Side-chain changes in a minibinder against an Actinoplanes FhuF-like protein

The binder covers a mostly helical surface on the ferric iron reductase FhuF-like transporter from Actinoplanes. Aromatic and aliphatic side chains share this surface with histidines, a lysine and several arginines, and neighboring loops add prolines and an aspartate. The binder is a helical miniprotein of 63 residues. All structures and binding outcomes described here come from computation, and none has been measured.

Target sequence, which may be one domain of the protein: MDELLAAVRRAFGAGRLPGLEPGLIVHDESGWIPATALTGGDVTLLQAAARRRWDARPHVAAALMWKAYSYWLSLPAAFGWVAGRRVLHVTASQVLVRLDAPDAPVRIGVRPGTPFTEGDPLALRSVLLDHHVTPLLDAFQREIRINRRPLLGSLAAGLAHATRHAVRAVPGATTADIDILLKALDLHDLISWEDGHLRRRTCCLAFTLPEPKICTDCCYRPQPS

Starting binder sequence: MRDLIDALRQILDENEDKPLSKKDRESAEIDIALISFLIQLYTKEEKKEIKKLFKRFKDKVNS

In silico complex, binder last:
């Protein structure tokens, strides 16, 4: 854990990260929602928090919440693997979520004793994708009319950004690590690299790049003025 | 949002006569890309916290 947290501090400085619990481990679970409550079908908590935060159509609000959730979930997983080839077990059973944080749409933490063991990228796929992201996306689609591909696109972009910052912060790490993680999760085809710039391959409801005209044909159409 | 991204781009452009190394320019582009990815998710007040993620970029340009 110390190696992971040191790498995060090298990447972003000693200050608080808006989407992560300081030190990552949650010692007092009061006010925290276990991620298993969300994957188990109670995504209405995420949807209600999203609707309060973004004055947007339900599927847009959900996509924005998912973007925040998936980025802050991916960041410690990416840093743990890049820094030490260790898999932080961010399964839904180990992750706690806070939706009332004053400085972020979501805050991510883990239970005390969350496994953090040496593992390969396929072990990370099992933990992050199979035992957290996939069940949560299934729950989202059950309650909200939303396409899965833009949500996976946001995960791919978020993981790529997190891994890229980890590579910059970790001596001896290389940009090959980004491709290794994306491929292990079957996400590499959702993004591309153009002269070192990350690009999404598909239209996404939650575009974050400053490209105002690209969105005319994206999955979310602006209302006519 | 666009103001923050535009301001960071302008800082890179204005320092062309005092060139950053290729490594430092690439590092700044990595930070700008993350800002662009995250900035839509935050309220106006919360964007102050997002700006802190880029203290490293500001410190390097100002040194």
């Amino acid at each position: 854990m110390d190696e992971l947290l040191a790498a995060v501090r090298r990447a972003f400085g000693a200050g608080r990260l808006p989407g992560l619990e300081p030190g990552l481990i949650v010692h007092d679970e009061s006010g925290w929602i276990p991620a298993t409550a969300l994957t188990g079908g109670d995504v209405t908590l995420l949807q209600a928090a999203a609707r309060r935060r973004w004055d947007a159509r339900p599927h847009v609000a959900a996509a924005l919440m998912w973007k925040a959730y998936s980025y802050w979930l991916s960041l410690p997983a990416a840093f743990g693997w890049v820094a030490g080839r260790r898999v932080l077990h961010v399964t839904a059973s180990q992750v706690l979520v806070r939706l009332d944080a004053p400085d972020a749409p979501v805050r991510i933490g883990v239970r005390p004793g969350t496994p953090f063991t040496e593992g390969d990228p396929l072990a990370l796929r099992s933990v992050l994708l199979d035992h957290h992201v996939t069940p949560l996306l299934d729950a989202f689609q059950r309650e909200i009319r939303i396409n899965r591909r833009p949500l996976l696109g946001s995960l791919a972009a978020g993981l790529a950004h997190a891994t890229r910052h980890a590579v910059r912060a970790v001596p001896g790490a290389t940009t090959a690590d980004i491709d290794i993680l994306l491929k292990a999760l079957d996400l590499h085809d959702l993004i591309s690299w153009e002269d070192g710039h990350l690009r999404r391959r598909t239209c996404c409801l939650a575009f974050t790049l400053p490209e105002p005209k690209i969105c005319t044909d994206c999955c979310y159409r602006p209302q006519p003025s | 949002m666009r103001d923050l991204i535009d301001a960071l781009r302008q800082i890179l452009d204005e320092n062309e006569d005092k060139p950053l190394s290729k490594k430092d320019r690439e590092s700044a582009e990595i930070d700008i890309a993350l800002i662009s990815f995250l900035i839509q998710l935050y309220t106006k007040e919360e964007k102050k916290e997002i700006k802190k993620l880029f203290k490293r970029f500001k410190d390097k340009v100002n040194s």

In the starting model, the binder's second helix supplies most of the contacts, running from target Arg168 past His161 and Tyr71 to Trp54 and Leu64. Its third helix reaches target Phe12, Arg53 and Asp103. Each design is made from the template, meaning the best design so far, and is compared with it. The starting binder is the first template.

The L41Y design is strongly disfavored by the calculation. Leu41, in the binder's second helix, sits among target Trp54, Leu64, Lys67 and Ala68, and with tyrosine there the binder can no longer be placed reliably. This largely nonpolar site probably suits a branched aliphatic group better than a longer, rigid ring with a polar tip.

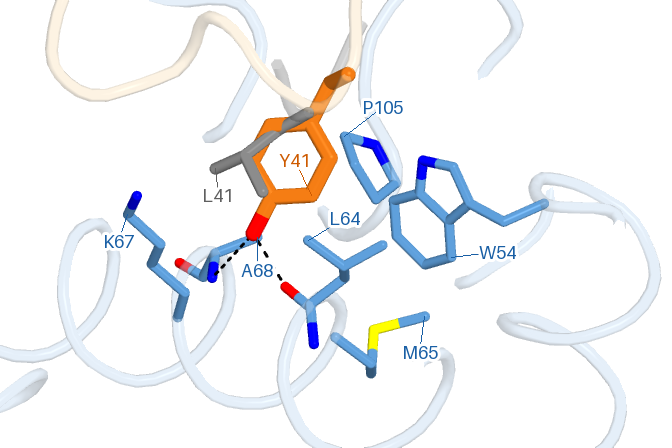
L41Y beside target Trp54, Leu64, Lys67 and Ala68, with the old side chain in gray, the new one in orange and target residues in blue. Each close-up shows one of several predicted models, with close polar atoms joined by dashes; the text counts only contacts that most of the models share.

A33L, in the same helix, gives a much poorer predicted binder. Binder Ala33 only grazes target His161, and the leucine design yields no dependable model of the complex. A light contact need not mean there is room to fill: the small methyl group may be what lets the helix lie close to the target.

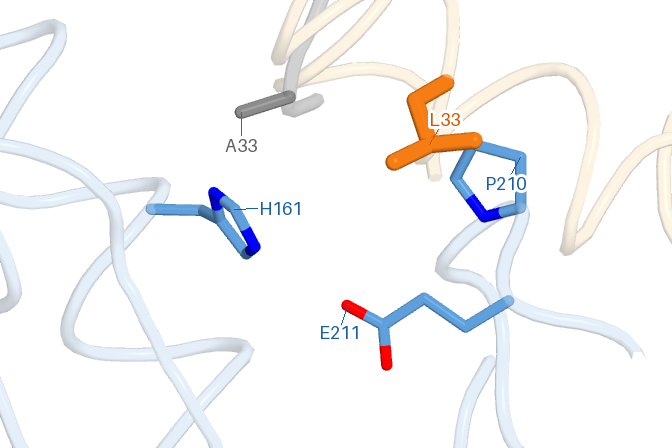
A33L laid onto the template's pose, near target His161, Pro210 and Glu211.

F37I is computed to be highly unfavorable. Phe37, also in the binder's second helix, lies against target Lys67, Tyr71, Ala157, Gly158 and His161, and its backbone accepts a hydrogen bond from Lys67. With isoleucine, the binding mode becomes uncertain. Alanine and glycine leave a shallow spot on a helix that a flat ring can cover, and a shorter, beta-branched side chain probably cannot do the same despite being hydrophobic.

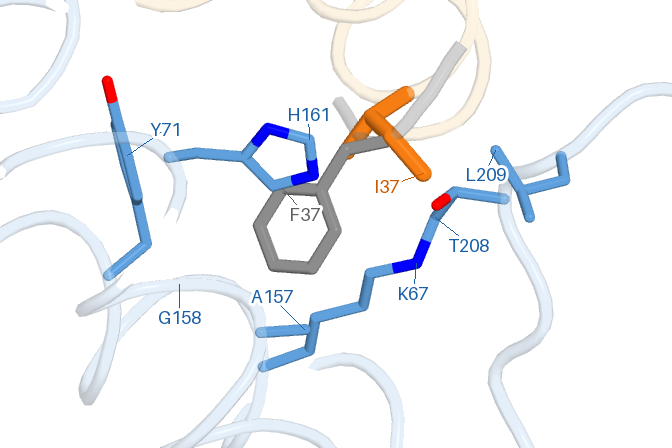
F37I superimposed on the template's pose, with target Lys67, Tyr71, Ala157, Gly158 and His161.

In the binder's third helix, E46H is heavily disfavored by the calculation. Glu46 forms a salt bridge with target Arg53 and touches target Asp103, whereas the histidine design has no well-defined placement. Losing a negative charge beside an arginine may contribute, though the model cannot separate that from the effect of adding a ring.

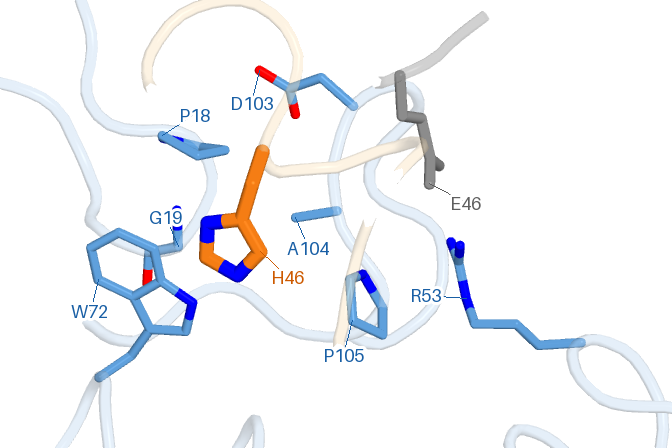
E46H laid onto the template's pose, near target Arg53, Trp72 and Asp103.

The calculation also strongly disfavors L34F. From the binder's second helix, Leu34 meets target Phe12, Tyr71, His161 and His165, and the phenylalanine design fails to settle convincingly on the target. Aromatic neighbors can welcome another ring, but these seem to leave too little space for one.

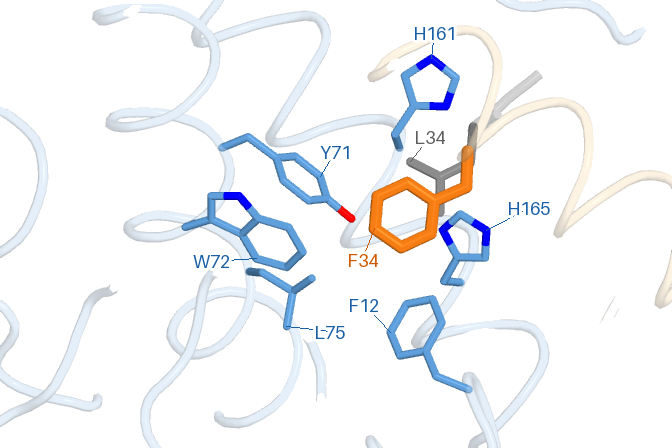
L34F among target Phe12, Tyr71, His161 and His165.

The E46Y design is a far poorer predicted binder. No trustworthy arrangement replaces the one in which binder Glu46 meets target Arg53 and Asp103. Tyrosine and histidine both exchange a flexible acid for a ring without negative charge, so either shape or charge could underlie their similar results.

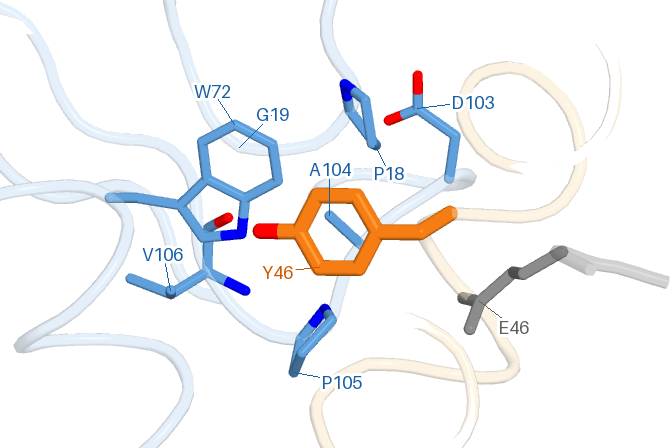
E46Y overlaid on the template's pose, with target Pro18, Trp72, Asp103 and Pro105.

I30Y is computed to be unfavorable. Ile30, in the binder's second helix, rests against target Arg164, His165 and Arg168, while tyrosine keeps only the contact with Arg164. The compact isoleucine apparently fits between the histidine and the hydrocarbon stems of the arginines in a way the long ring cannot.

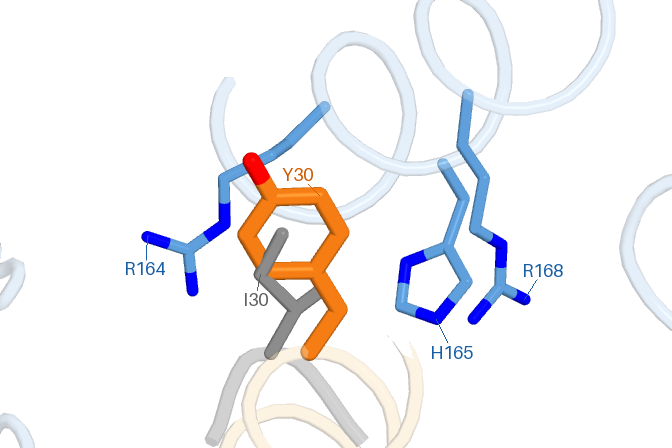
I30Y beside target Arg164, His165 and Arg168.

At the next position, D31I makes a much poorer predicted binder. Binder Asp31 forms a salt bridge with target Arg168, and with isoleucine the complex is no longer modelled with confidence. A plausible reading is that a small acid suits this basic part of the target, while a larger, uncharged side chain does not.

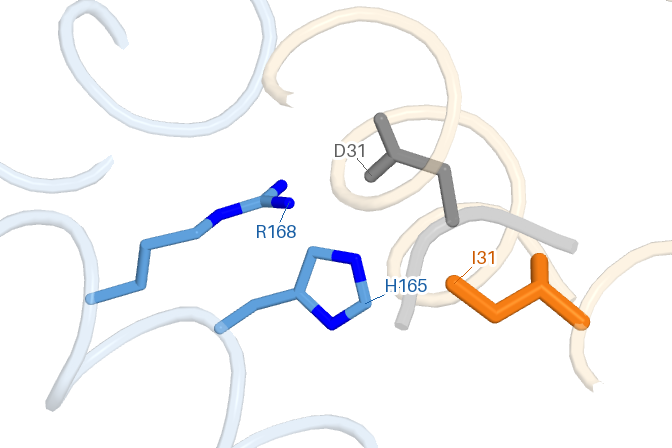
D31I laid onto the template's pose, next to target His165 and Arg168.

F37N is strongly disfavored by the calculation. The broad contact of binder Phe37, stretching from target Lys67 to His161, gives way to an unresolved binding mode. Asparagine has a planar amide, but it is probably too small and too polar to stand in for the phenyl ring.

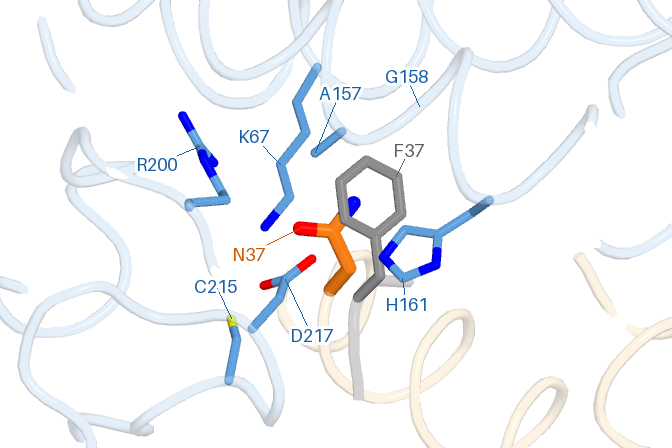
F37N with target Lys67, Ala157, Gly158 and His161.

L34P is computed to be very unfavorable. Where binder Leu34 lies among target Phe12, Tyr71, His161 and His165, proline leaves no reliable interface to examine. Proline lacks the backbone NH needed for helical hydrogen bonding, so distortion of the main binding helix is a likely cause, whatever side-chain size this site prefers.

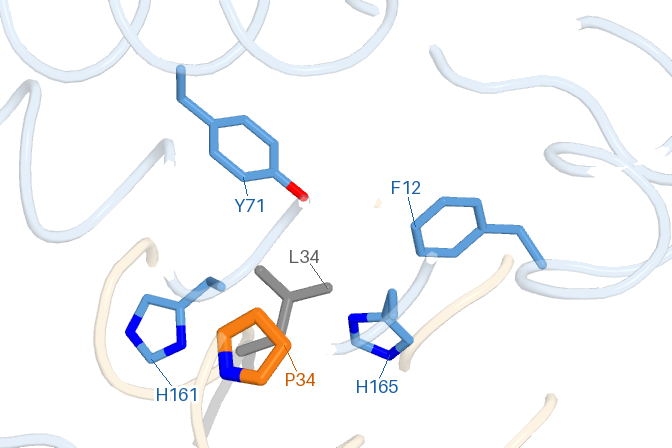
L34P near target Phe12, Tyr71, His161 and His165.

With F37S, the design is again a far poorer predicted binder. Serine offers little to replace the ring over target Ala157, Gly158 and His161, and the binder's position becomes uncertain. Aliphatic, amide and hydroxyl replacements all fare badly, which suggests that binder position 37 needs a broad aromatic face.

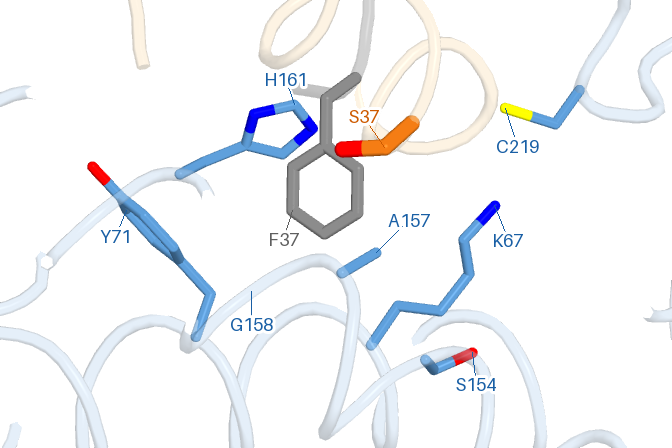
F37S with target Lys67, Tyr71, Ala157, Gly158 and His161.

E49N, in the third helix, is computed to be about neutral. Binder Glu49 only brushes target Asp103, whereas asparagine forms a hydrogen bond with it. An amide is a reasonable partner for a carboxylate, but such a bond may gain little over the bonds both groups can make with water. The change is not kept.

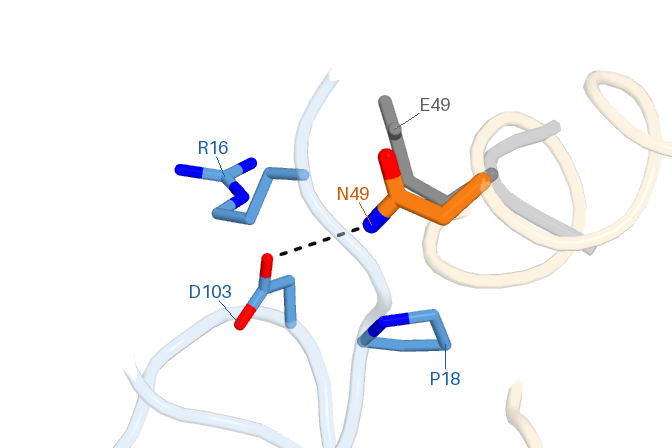
E49N near target Arg16, Pro18 and Asp103.

The calculation neither favors nor disfavors L38M, in the second helix. Both side chains contact target Tyr71, although the binder shifts. Binder Leu4 gains contact with target Phe12, and binder Gln40 with target Leu64. Meanwhile binder Phe37 leaves target Tyr71, binder Leu41 leaves target Lys67, and the salt bridge from binder Glu46 to target Arg53 opens. The gains and losses may roughly cancel, and the starting binder remains the template.

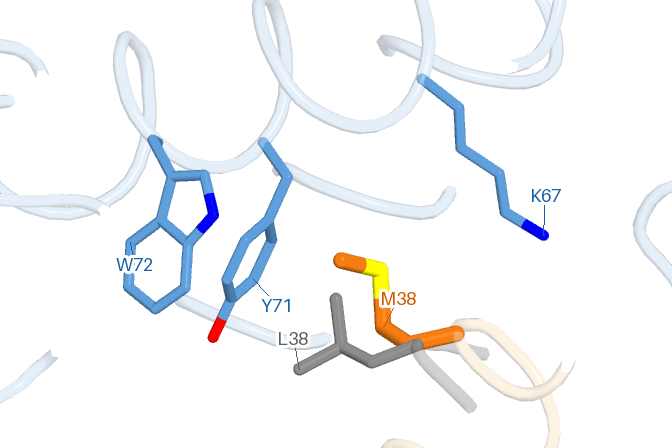
L38M beside target Lys67, Tyr71 and Trp72.

A7H, in the first helix, is favored by the calculation. Binder Ala7 has no consistent contact with the target, while histidine reaches target Phe12. The benefit probably comes from placing a ring against an aromatic side chain that alanine is too short to meet. The binder shifts as well, again losing the contact of its Leu41 with target Lys67 and the salt bridge of its Glu46 with target Arg53. That bridge thus appears dispensable, and its loss alone is unlikely to explain E46H and E46Y. The A7H design becomes the template.

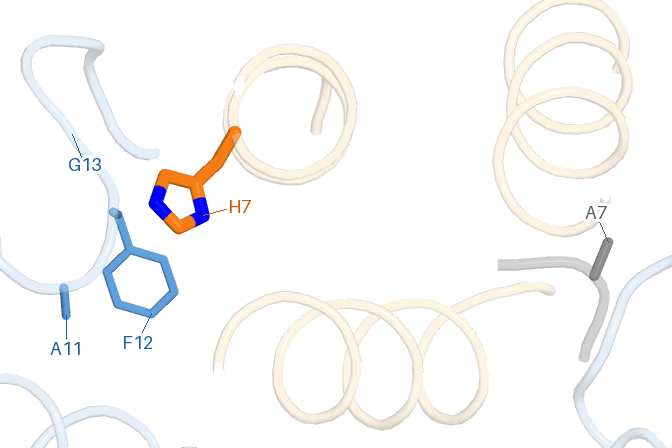
A7H near target Ala11, Phe12 and Gly13, with the earlier binder laid onto the new pose.

On this template, L34M is computed to be highly unfavorable. The binder moves, yet methionine touches the same target residues as leucine: Phe12, Tyr71, His161 and His165. The contacts do not explain so large a drop.

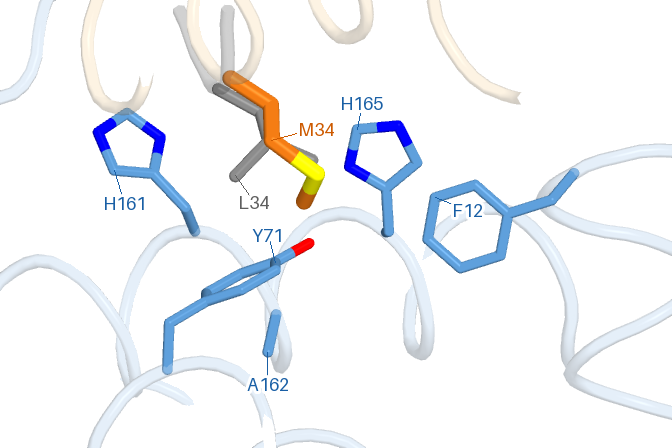
L34M among target Phe12, Tyr71, His161 and His165.

L34S gives a better predicted binder. Serine gives up leucine's contacts with target Phe12, Tyr71 and His161, but stays against His165 and forms a hydrogen bond with it. As the binder repositions, its N-terminal end engages: Met1 meets target Trp72 and Pro105, and binder Asp3 meets target Leu17. Binder Asp31 loses a hydrogen bond to target His165, and binder Phe37 loses contact with target Tyr71.

Taken with the phenylalanine, methionine and proline designs, this suggests that position 34 does best with a small polar residue that leaves the helix backbone intact. Whether the hydrogen bond or the repositioning matters more is unclear. The template now carries A7H+L34S.

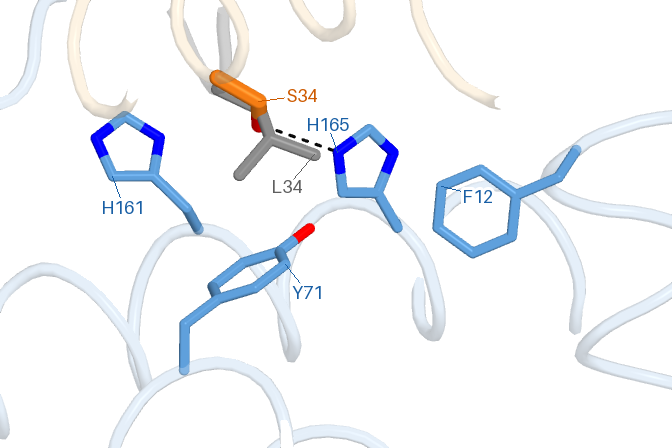
L34S with target Phe12, Tyr71, His161 and His165.

D3F, in the first helix, is computed to be favorable. Binder Asp3 lies against target Leu17 and Pro18, and phenylalanine keeps these neighbors while extending to target Phe12, Tyr71 and Trp72. A nonpolar ring probably suits this hydrophobic patch better than a carboxylate, and it may cover some of the surface that binder Leu34 vacated. Elsewhere, target Arg168 takes binder Glu26 as its salt-bridge partner in place of Asp31 and loses its hydrogen bond to the backbone of binder Ser27. Binder Leu41 regains contact with target Lys67. The change joins A7H+L34S in the template.

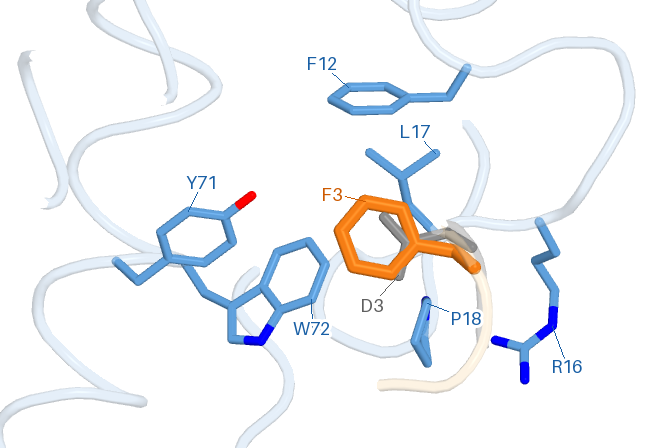
D3F among target Phe12, Leu17, Pro18, Tyr71 and Trp72.

The D31Y design is a poorer predicted binder. In this template, binder Asp31 makes only glancing contact with target His165. Tyrosine lies against target Phe12 and His165 and forms a hydrogen bond to the backbone of target Ala11. Further hydrogen bonds link binder His7 to the backbone of target Phe12 and binder Ser27 to target Arg168, and binder Gln40 reaches target Leu64. However, binder Phe3, Ser34 and Leu41 lose their packing against target Tyr71, His165 and Lys67, respectively. The bulky ring may disturb a fit worth more than the added contacts, so that aspartate is preferred even without its salt bridge. The template is unchanged.

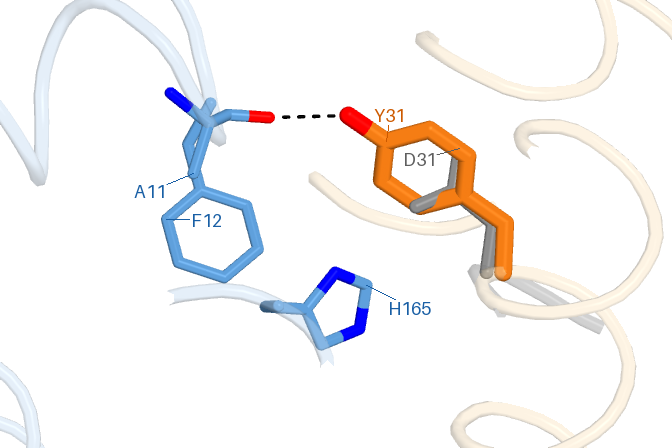
D31Y beside target Ala11, Phe12 and His165.

The best design overall is D3F+A7H+L34S. It is a far better predicted binder than the starting sequence, and its interface is modelled with confidence.

Final binder sequence: MRFLIDHLRQILDENEDKPLSKKDRESAEIDIASISFLIQLYTKEEKKEIKKLFKRFKDKVNS

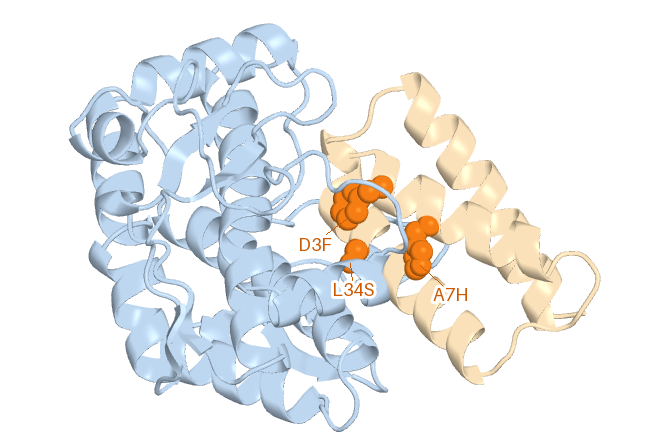
The whole final complex, with the target in pale blue, the binder in pale orange and the side chains that differ from the start as orange spheres.

Against this target, the predictions favor a binder that engages with both its first and second helices. On the second, they favor phenylalanine at 37 over target Ala157, Gly158 and His161, leucine at 41 beside target Trp54 and Leu64, and a compact isoleucine at 30 against target Arg164, His165 and Arg168. Serine, hydrogen bonded to target His165, is the best residue tried at 34. On the first helix, they favor rings: phenylalanine at 3 in the hydrophobic patch around target Leu17 and Trp72, and histidine at 7 against target Phe12. Binder Ser34 is tested only with His7 present, and Phe3 only with both, so their benefits may depend on that setting.

The preferred models also keep an acidic binder residue, at 26 or 31, paired with target Arg168. Methionine at 38 and asparagine at 49 are tolerated in the starting binder without computed gain. The predictions argue against bulkier replacements at binder positions 30, 33 and 41, against phenylalanine, methionine or proline at 34, and against removing the ring at 37. They also disfavor exchanging binder Asp31 for isoleucine or tyrosine, or binder Glu46 for histidine or tyrosine, even though neither acid forms a salt bridge in the final model.